# Designing a nanobody against a DUF2493 domain-containing protein

The target is a DUF2493 domain-containing protein from metagenomes, possibly just one domain of it.

Target sequence: MRMRVLICGSRNWKEEDVIPEYRIEEYIKTLPPNAVIVHGAAPGADTVADRVARERGHTVIEFKANWTLYGDAAGPIRNQEMLDIGKPDRVVAFHEDIVNSVGTKDMIARARKAMLPVEMFNG

Starting nanobody, numbered sequentially along the chain: EVQLVESGGGLVQPGGSLRLSCAASGFSIRNYYMAWFRQAPGKEREFVAESNVNGHTFYGASVVGRFTMSRDDSKNTVYLQMNSLRAEDTAVYYCAAREFESYSLPYMYWGQGTLVTVSS

Co-folded model of the target and the binder:
Amino acid sequence: MRMRVLICGSRNWKEEDVIPEYRIEEYIKTLPPNAVIVHGAAPGADTVADRVARERGHTVIEFKANWTLYGDAAGPIRNQEMLDIGKPDRVVAFHEDIVNSVGTKDMIARARKAMLPVEMFNG
Amino acid sequence: EVQLVESGGGLVQPGGSLRLSCAASGFSIRNYYMAWFRQAPGKEREFVAESNVNGHTFYGASVVGRFTMSRDDSKNTVYLQMNSLRAEDTAVYYCAAREFESYSLPYMYWGQGTLVTVSS
Repeated sequence: MRMRVLICGSRNWKEEDVIPEYRIEEYIKTLPPNAVIVHGAAPGADTVADRVARERGHTVIEFKANWTLYGDAAGPIRNQEMLDIGKPDRVVAFHEDIVNSVGTKDMIARARKAMLPVEMFNG
Repeated sequence: EVQLVESGGGLVQPGGSLRLSCAASGFSIRNYYMAWFRQAPGKEREFVAESNVNGHTFYGASVVGRFTMSRDDSKNTVYLQMNSLRAEDTAVYYCAAREFESYSLPYMYWGQGTLVTVSS
């Protein structure tokens, strides 16, 4: 019964930005110690989630987009692979402006199509 | 012996259509991501389309809305329907395969290619 959480979000969420990093850290601290973290290896929210989850001893599964191979399709392909292979129980997005995002909006749409719970956090 | 054999290439006028096929042997496409790539003279290979085993398809930005990829697992074959063809679609088209369980791994199998020429 290991919870599997896909974390996605803004590429603008960096380690130096205390407020967004703190919100990701606070969320991860609420998870069971054996929870699995799935993320897309993007700058920002994904990078923060990766560091925090590994520091806390969570299993982390990373899905890197292959921009060289796929070009503009790399993001959507990676996002779908996170669902198909990562098999998360839920998706959590940390983004200051989801409506105008590209990758995070795509991830949320795919999660909803797969009928997964989606939690969204601004700032 | 694993083989991917493309067919259906040829000469077509702008605005026309072609249907490419890729017949696989030596493995079942049921467990593979299948893809089309293309390479025009003097240019780098470009991603065209990918079909995964769960029914999802993805397209490169230059072909979305004009090309449709499909698969027939019972015939071990994938197809690329190319509509509204343009001169810039002229290229050798390659079929490729990679395992479903593997993310971020390169395509393991490639066909020899089939030439598509779009010209007046």

All structures and binding effects here are computed by a model rather than measured.

## Trial 1

Problem: Is Y59K, in the binder's CDR2, worth pursuing for binding?

Solution: No, it is predicted to bind worse, so the starting design remains the template, the best design so far. Y59 only grazes target A73, yet with lysine the model cannot place the binder reliably. Such a light contact does not explain the loss.

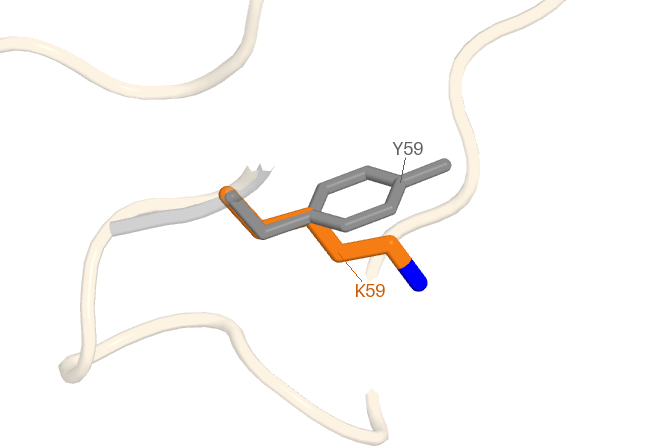
Binder Y59K has no target residue near enough to draw; close-ups show old side chains in gray, new ones in orange and target residues in blue. Here and below, any dashes link polar atoms that lie close in one sampled model; the text follows the consensus of the predictions, so the two can differ.

## Trial 2

Problem: Does the CDR3 variant E101Y hold the target more tightly?

Solution: Seemingly not; its predicted grip stays similar, and the template stands. E101 has no consistent contact, and tyrosine merely brushes target I85. Binder E50 also ceases to sit near the like-charged target E81, without evident benefit.

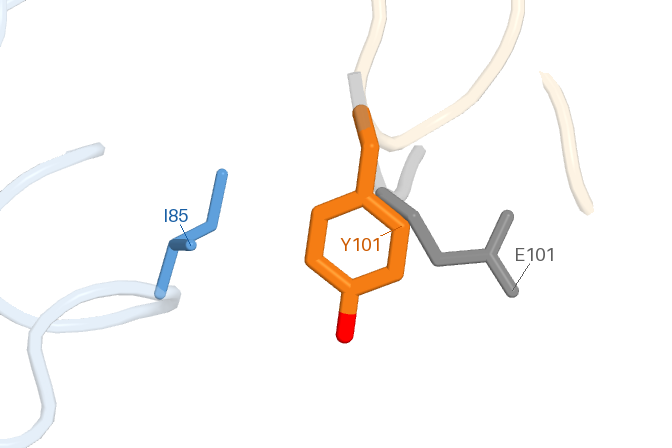
Binder E101Y with target I85.

## Trial 3

Problem: Rate F58D, in CDR2, as positive, negative or null for affinity.

Solution: Strongly negative, the model predicts, and the template stays. F58 rests against target P76, I77 and Q80, whereas the aspartate variant has no dependable pose. A short, charged side chain that prefers water probably cannot replace a broad ring on this largely nonpolar patch.

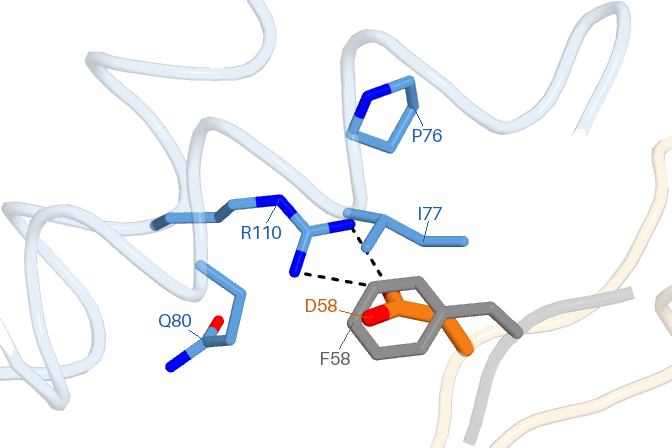
Binder F58D with target P76, I77, Q80 and R110.

## Trial 4

Problem: Put plainly, does Y59R in CDR2 help or harm binding?

Solution: It harms predicted binding and is dropped. Arginine skims target A73 just as tyrosine does, and binder F100 even gains contact with target D84, so the contacts leave the loss unexplained. Since lysine also fares worse, the position may need its ring or dislike positive charge.

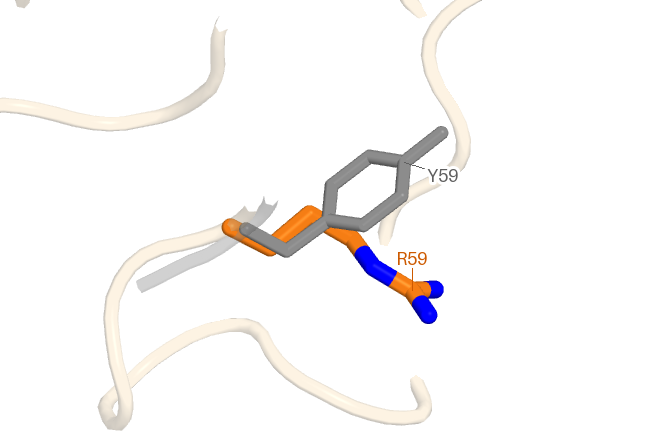
Binder Y59R, with no target residue near enough to draw.

## Trial 5

Problem: If E50I in CDR2 were the only difference from the template, would binding remain the same?

Solution: No, it is predicted to increase, and this variant becomes the template. In the template it replaces, E50 hydrogen-bonds to target Y70 but sits near the negative target E81. Isoleucine instead packs against Y70 and I77, and nonpolar contact without repulsion probably outweighs the lost bond.

Binder Y33, F58 and Y103 also gain packing with target E81, R110 and I61, respectively. Binder H56 and Y103 lose hydrogen bonds to target Q80 and the E62 backbone, and binder Y107 leaves target L69.

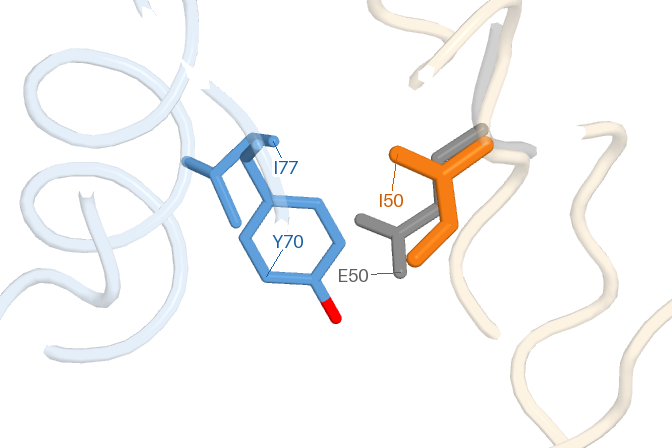
Binder E50I with target Y70 and I77.

## Trial 6

Problem: Is the CDR1 variant Y33R worth pursuing for binding?

Solution: No, it is predicted to bind far worse and is discarded. Y33 lies against target E81. Arginine might seem a natural partner for that acid, but no convincing pose emerges. The site appears to value tyrosine's shape over an opposite charge.

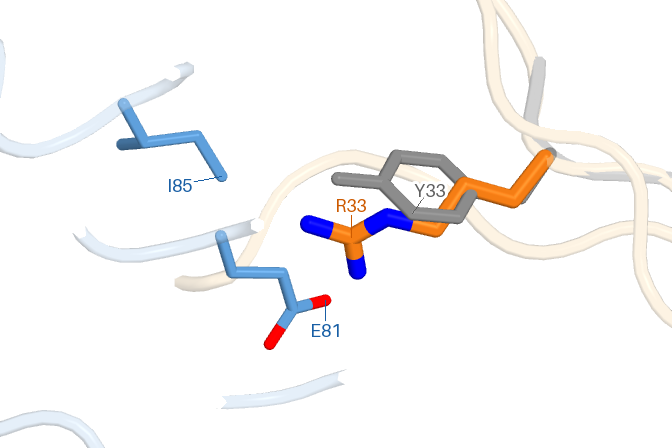
Binder Y33R, laid onto the earlier design's pose, with target E81 and I85.

## Trial 7

Problem: Does H56I, in CDR2, give a tighter hold on the target?

Solution: Seemingly yes; the predicted grip tightens, and H56I joins the template. Histidine packs against target Q80, while isoleucine only brushes Q80 and R110. Meanwhile, target D84 trades a hydrogen bond with binder N54 for one with binder Y33. The benefit may come from letting neighbors settle differently, since direct contact becomes lighter.

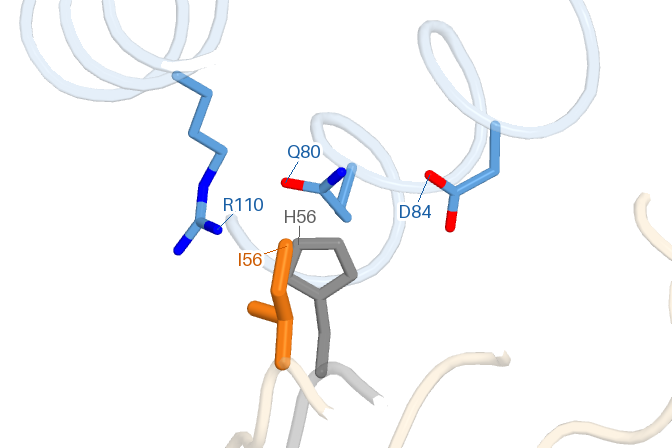
Binder H56I with target Q80, D84 and R110.

## Trial 8

Problem: Is Y33V + N52K, spanning CDR1 and CDR2, positive, negative or null for affinity?

Solution: Strongly negative by prediction, leaving the template unchanged. Binder Y33 and N52 both hydrogen-bond to target D84, and Y33 also leans on target E81. The variant has no reliable pose. Valine cannot form tyrosine's bond and lysine reaches much farther than asparagine, but their separate effects are unknown.

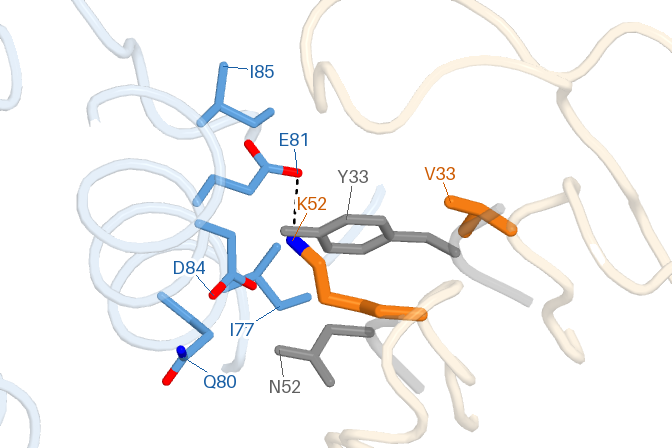
Binder Y33V + N52K with target I77, Q80, E81, D84 and I85.

## Trial 9

Problem: Does L105T in CDR3 help or harm the binder?

Solution: Neither, really; predicted binding is about the same, and the template keeps leucine. Neither side chain touches the target consistently, which probably explains why a smaller, more polar residue makes little difference.

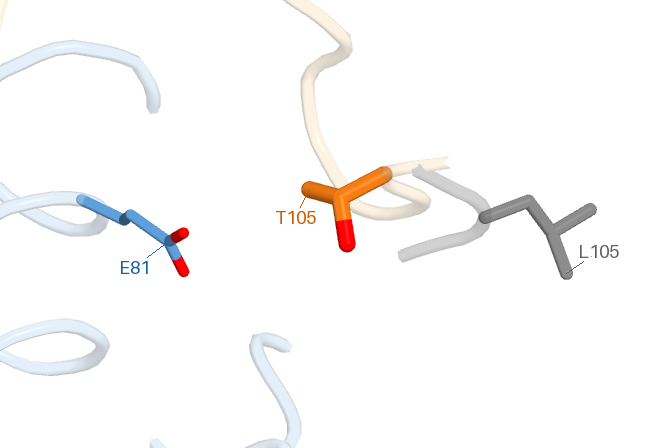
Binder L105T with target E81.

## Trial 10

Problem: With the CDR3 substitution E101T alone, would binding remain the same?

Solution: Yes, roughly, according to the model, so the template stands. Threonine, like glutamate, finds no lasting partner on the target. Together with E101Y, this suggests that position 101 tolerates varied size and charge.

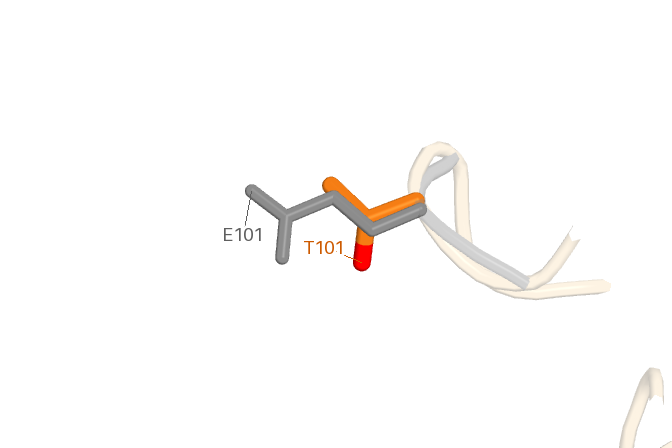
Binder E101T, with no target residue near enough to draw.

## Trial 11

Problem: Is Y103F, in CDR3, worth pursuing?

Solution: Not for binding; the prediction is essentially unchanged, and tyrosine stays. Both rings rest against target F63 and I85. The hydroxyl that distinguishes them appears dispensable at this nonpolar site.

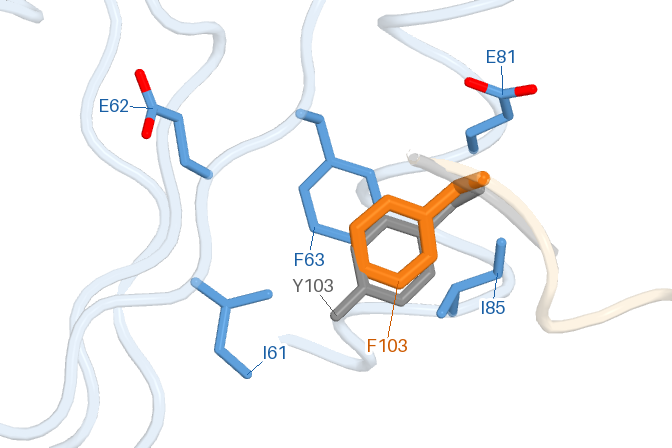
Binder Y103F with target I61, E62, F63, E81 and I85.

## Trial 12

Problem: Does the CDR1 variant Y33F hold on more tightly?

Solution: Seemingly not; its predicted grip loosens, and it is set aside. Phenylalanine still packs against target E81 but lacks the hydroxyl that bonds to target D84, the likely reason for the loss. Binder R98 also loses its hydrogen bond to target Y70, while binder Y107 gains one and contacts target L69. Unlike at position 103, the hydroxyl here seems to matter.

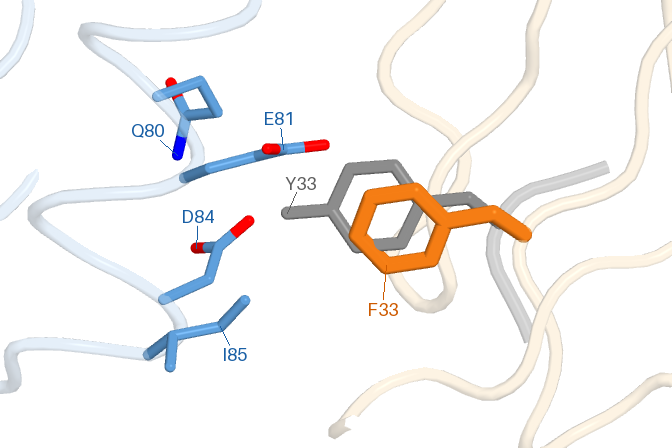
Binder Y33F with target Q80, E81, D84 and I85.

## Trial 13

Problem: Rate the CDR2 pair I50V + N52Y as positive, negative or null for affinity.

Solution: Negative, the model suggests, so neither is kept. Isoleucine packs against target Y70 and I77, but the shorter valine only grazes I77. Y52 exchanges asparagine's bond to target D84 for one to E81, and packs against Q80 and E81.

Binder Y33 loses both its contacts, and binder F100 leaves target I85. Binder I56, Y103 and Y107 gain contacts with target Q80, the E62 backbone and L69, respectively. Weaker packing at 50 or displacement of Y33 could be responsible; the pair cannot distinguish them.

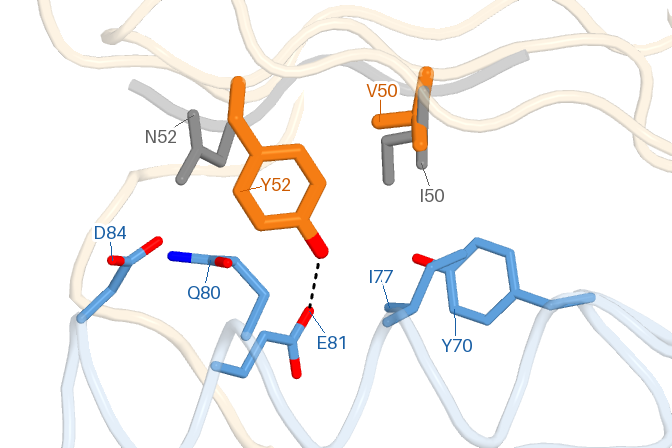
Binder I50V + N52Y with target Y70, I77, Q80, E81 and D84.

## Trial 14

Problem: In plain terms, does F100V + E101T in CDR3 help or harm binding?

Solution: It helps predicted binding, and both enter the template. F100 lies against target D84 and I85, whereas valine keeps only I85, which T101 also brushes. Binder N52 now packs against D84, and binder S102 against target F63, while binder Y103 leaves F63 and I85.

Because E101T alone changes little on the same template, F100V probably drives the gain, though the two may cooperate. Removing a bulky ring beside the charged D84 may let the loops fit better.

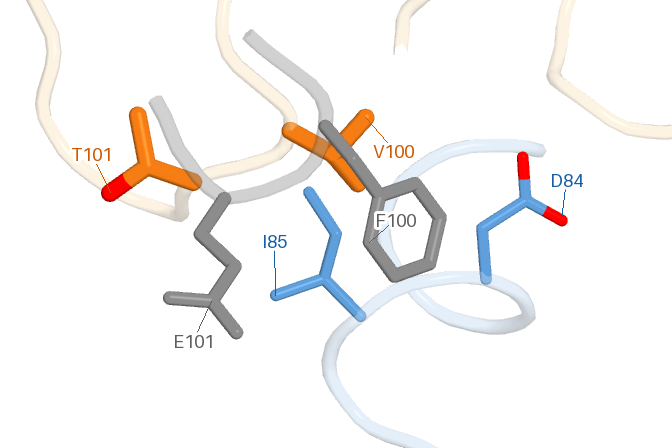
Binder F100V + E101T with target D84 and I85.

## Trial 15

Problem: If Y33F + I50P, in CDR1 and CDR2, were the only differences from the template, would binding remain the same?

Solution: No, it is predicted to fall sharply, and the template stays. Y33 engages target E81 and D84, and I50 covers target Y70 and I77, but the variant cannot be placed with confidence. Y33F alone is already unfavorable on an earlier template. Proline may add damage by shortening the side chain and constraining the backbone, but is not tested alone.

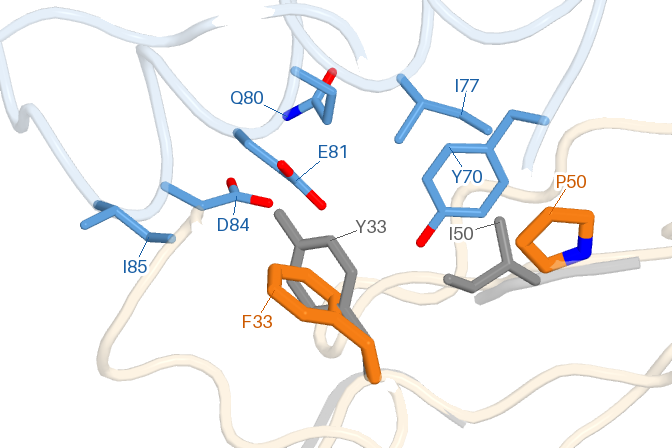
Binder Y33F + I50P with target Y70, I77, Q80, E81, D84 and I85.

## Trial 16

Problem: Is the CDR2 variant I56Y worth pursuing for binding?

Solution: No, it is predicted to bind worse, so isoleucine stays. Tyrosine replaces light touches on target Q80 and R110 with firmer packing on Q80 and K113, and binder Y103 reaches target I61. However, binder N52 stops packing against target D84, and binder S102 leaves target F63. A ring here may gain local contact at the expense of fit elsewhere.

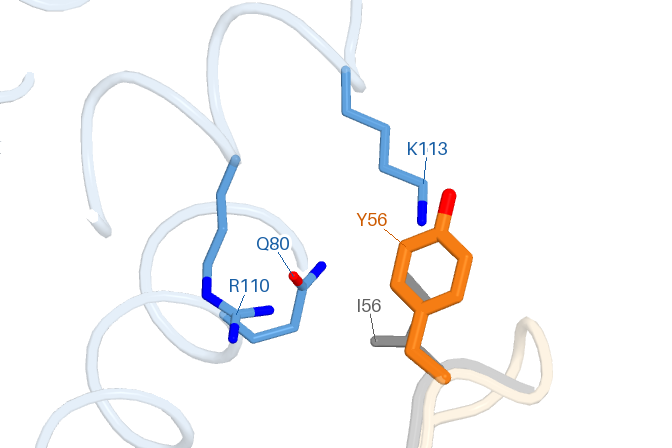
Binder I56Y with target Q80, R110 and K113.

## Trial 17

Problem: Does I56F + F58Y, both in CDR2, hold the target more tightly?

Solution: Seemingly not; the predicted grip weakens, and the template stands. F56 packs against target I77 and Q80, where isoleucine only skims Q80 and R110. Y58 retains target P76 and gains A73, but gives up phenylalanine's contacts with I77, Q80 and R110.

Binder F37 and W110 gain target Y70 and L69, respectively, while the N52 and S102 packing disappears, as with I56Y. That resemblance suggests a ring at 56 is unfavorable, although neither substitution is isolated.

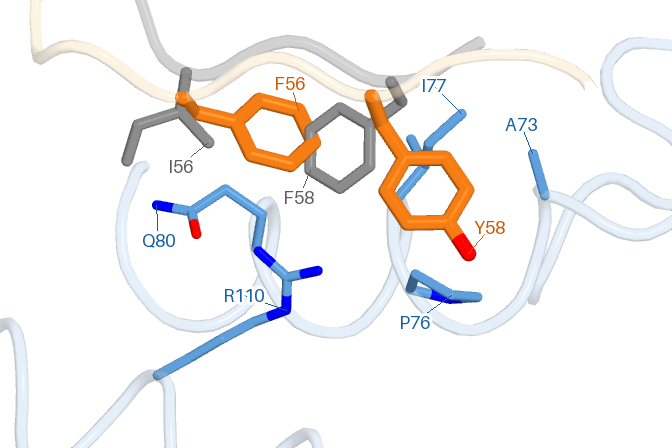
Binder I56F + F58Y with target A73, P76, I77, Q80 and R110.

## The final design

The best design comes from trial 14 and carries E50I + H56I + F100V + E101T. It is predicted to bind far better than the start, with a confidently modelled interface.

Final sequence: EVQLVESGGGLVQPGGSLRLSCAASGFSIRNYYMAWFRQAPGKEREFVAISNVNGITFYGASVVGRFTMSRDDSKNTVYLQMNSLRAEDTAVYYCAAREVTSYSLPYMYWGQGTLVTVSS

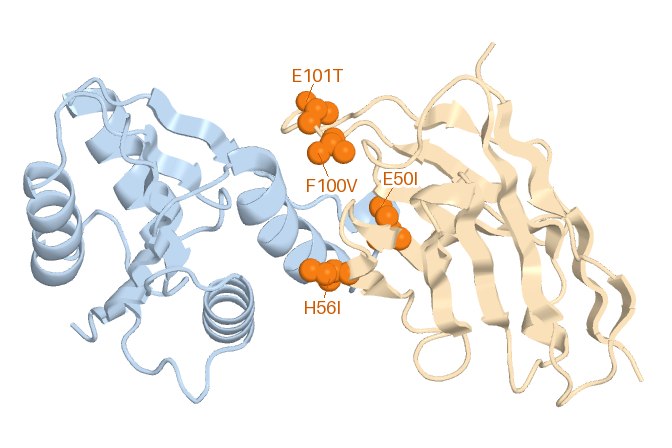
The final complex, with the target pale blue, the binder pale orange and side chains that differ from the start as orange spheres.

## What this target wants from a binder

The predictions favor nonpolar side chains over the target's helical L69, Y70, P76 and I77. Binder framework residues F37 and F47 cover part of this surface, I50 packs against Y70 and I77, and F58 spans P76, I77, Q80 and R110. Acids at binder positions 50 and 58 are disfavored.

The target's acidic E81 and D84 appear to need well-placed partners. Binder Y33 offers a ring to E81 and a hydroxyl to D84, and binder N52 also bonds to D84. Binder R98, never varied here, forms a salt bridge with E81 and a hydrogen bond with target Y70. Extra positive charge is no shortcut: every variant introducing it, at 33, 52 or 59, is predicted to fare worse.

Finally, the predictions favor compact, branched side chains over rings at binder position 56 and probably at 100, where valine meets target I85 while nearby binder S102 meets target F63. They favor keeping binder Y59, for unclear reasons, and are largely indifferent to the single substitutions tried at 101, 103 and 105.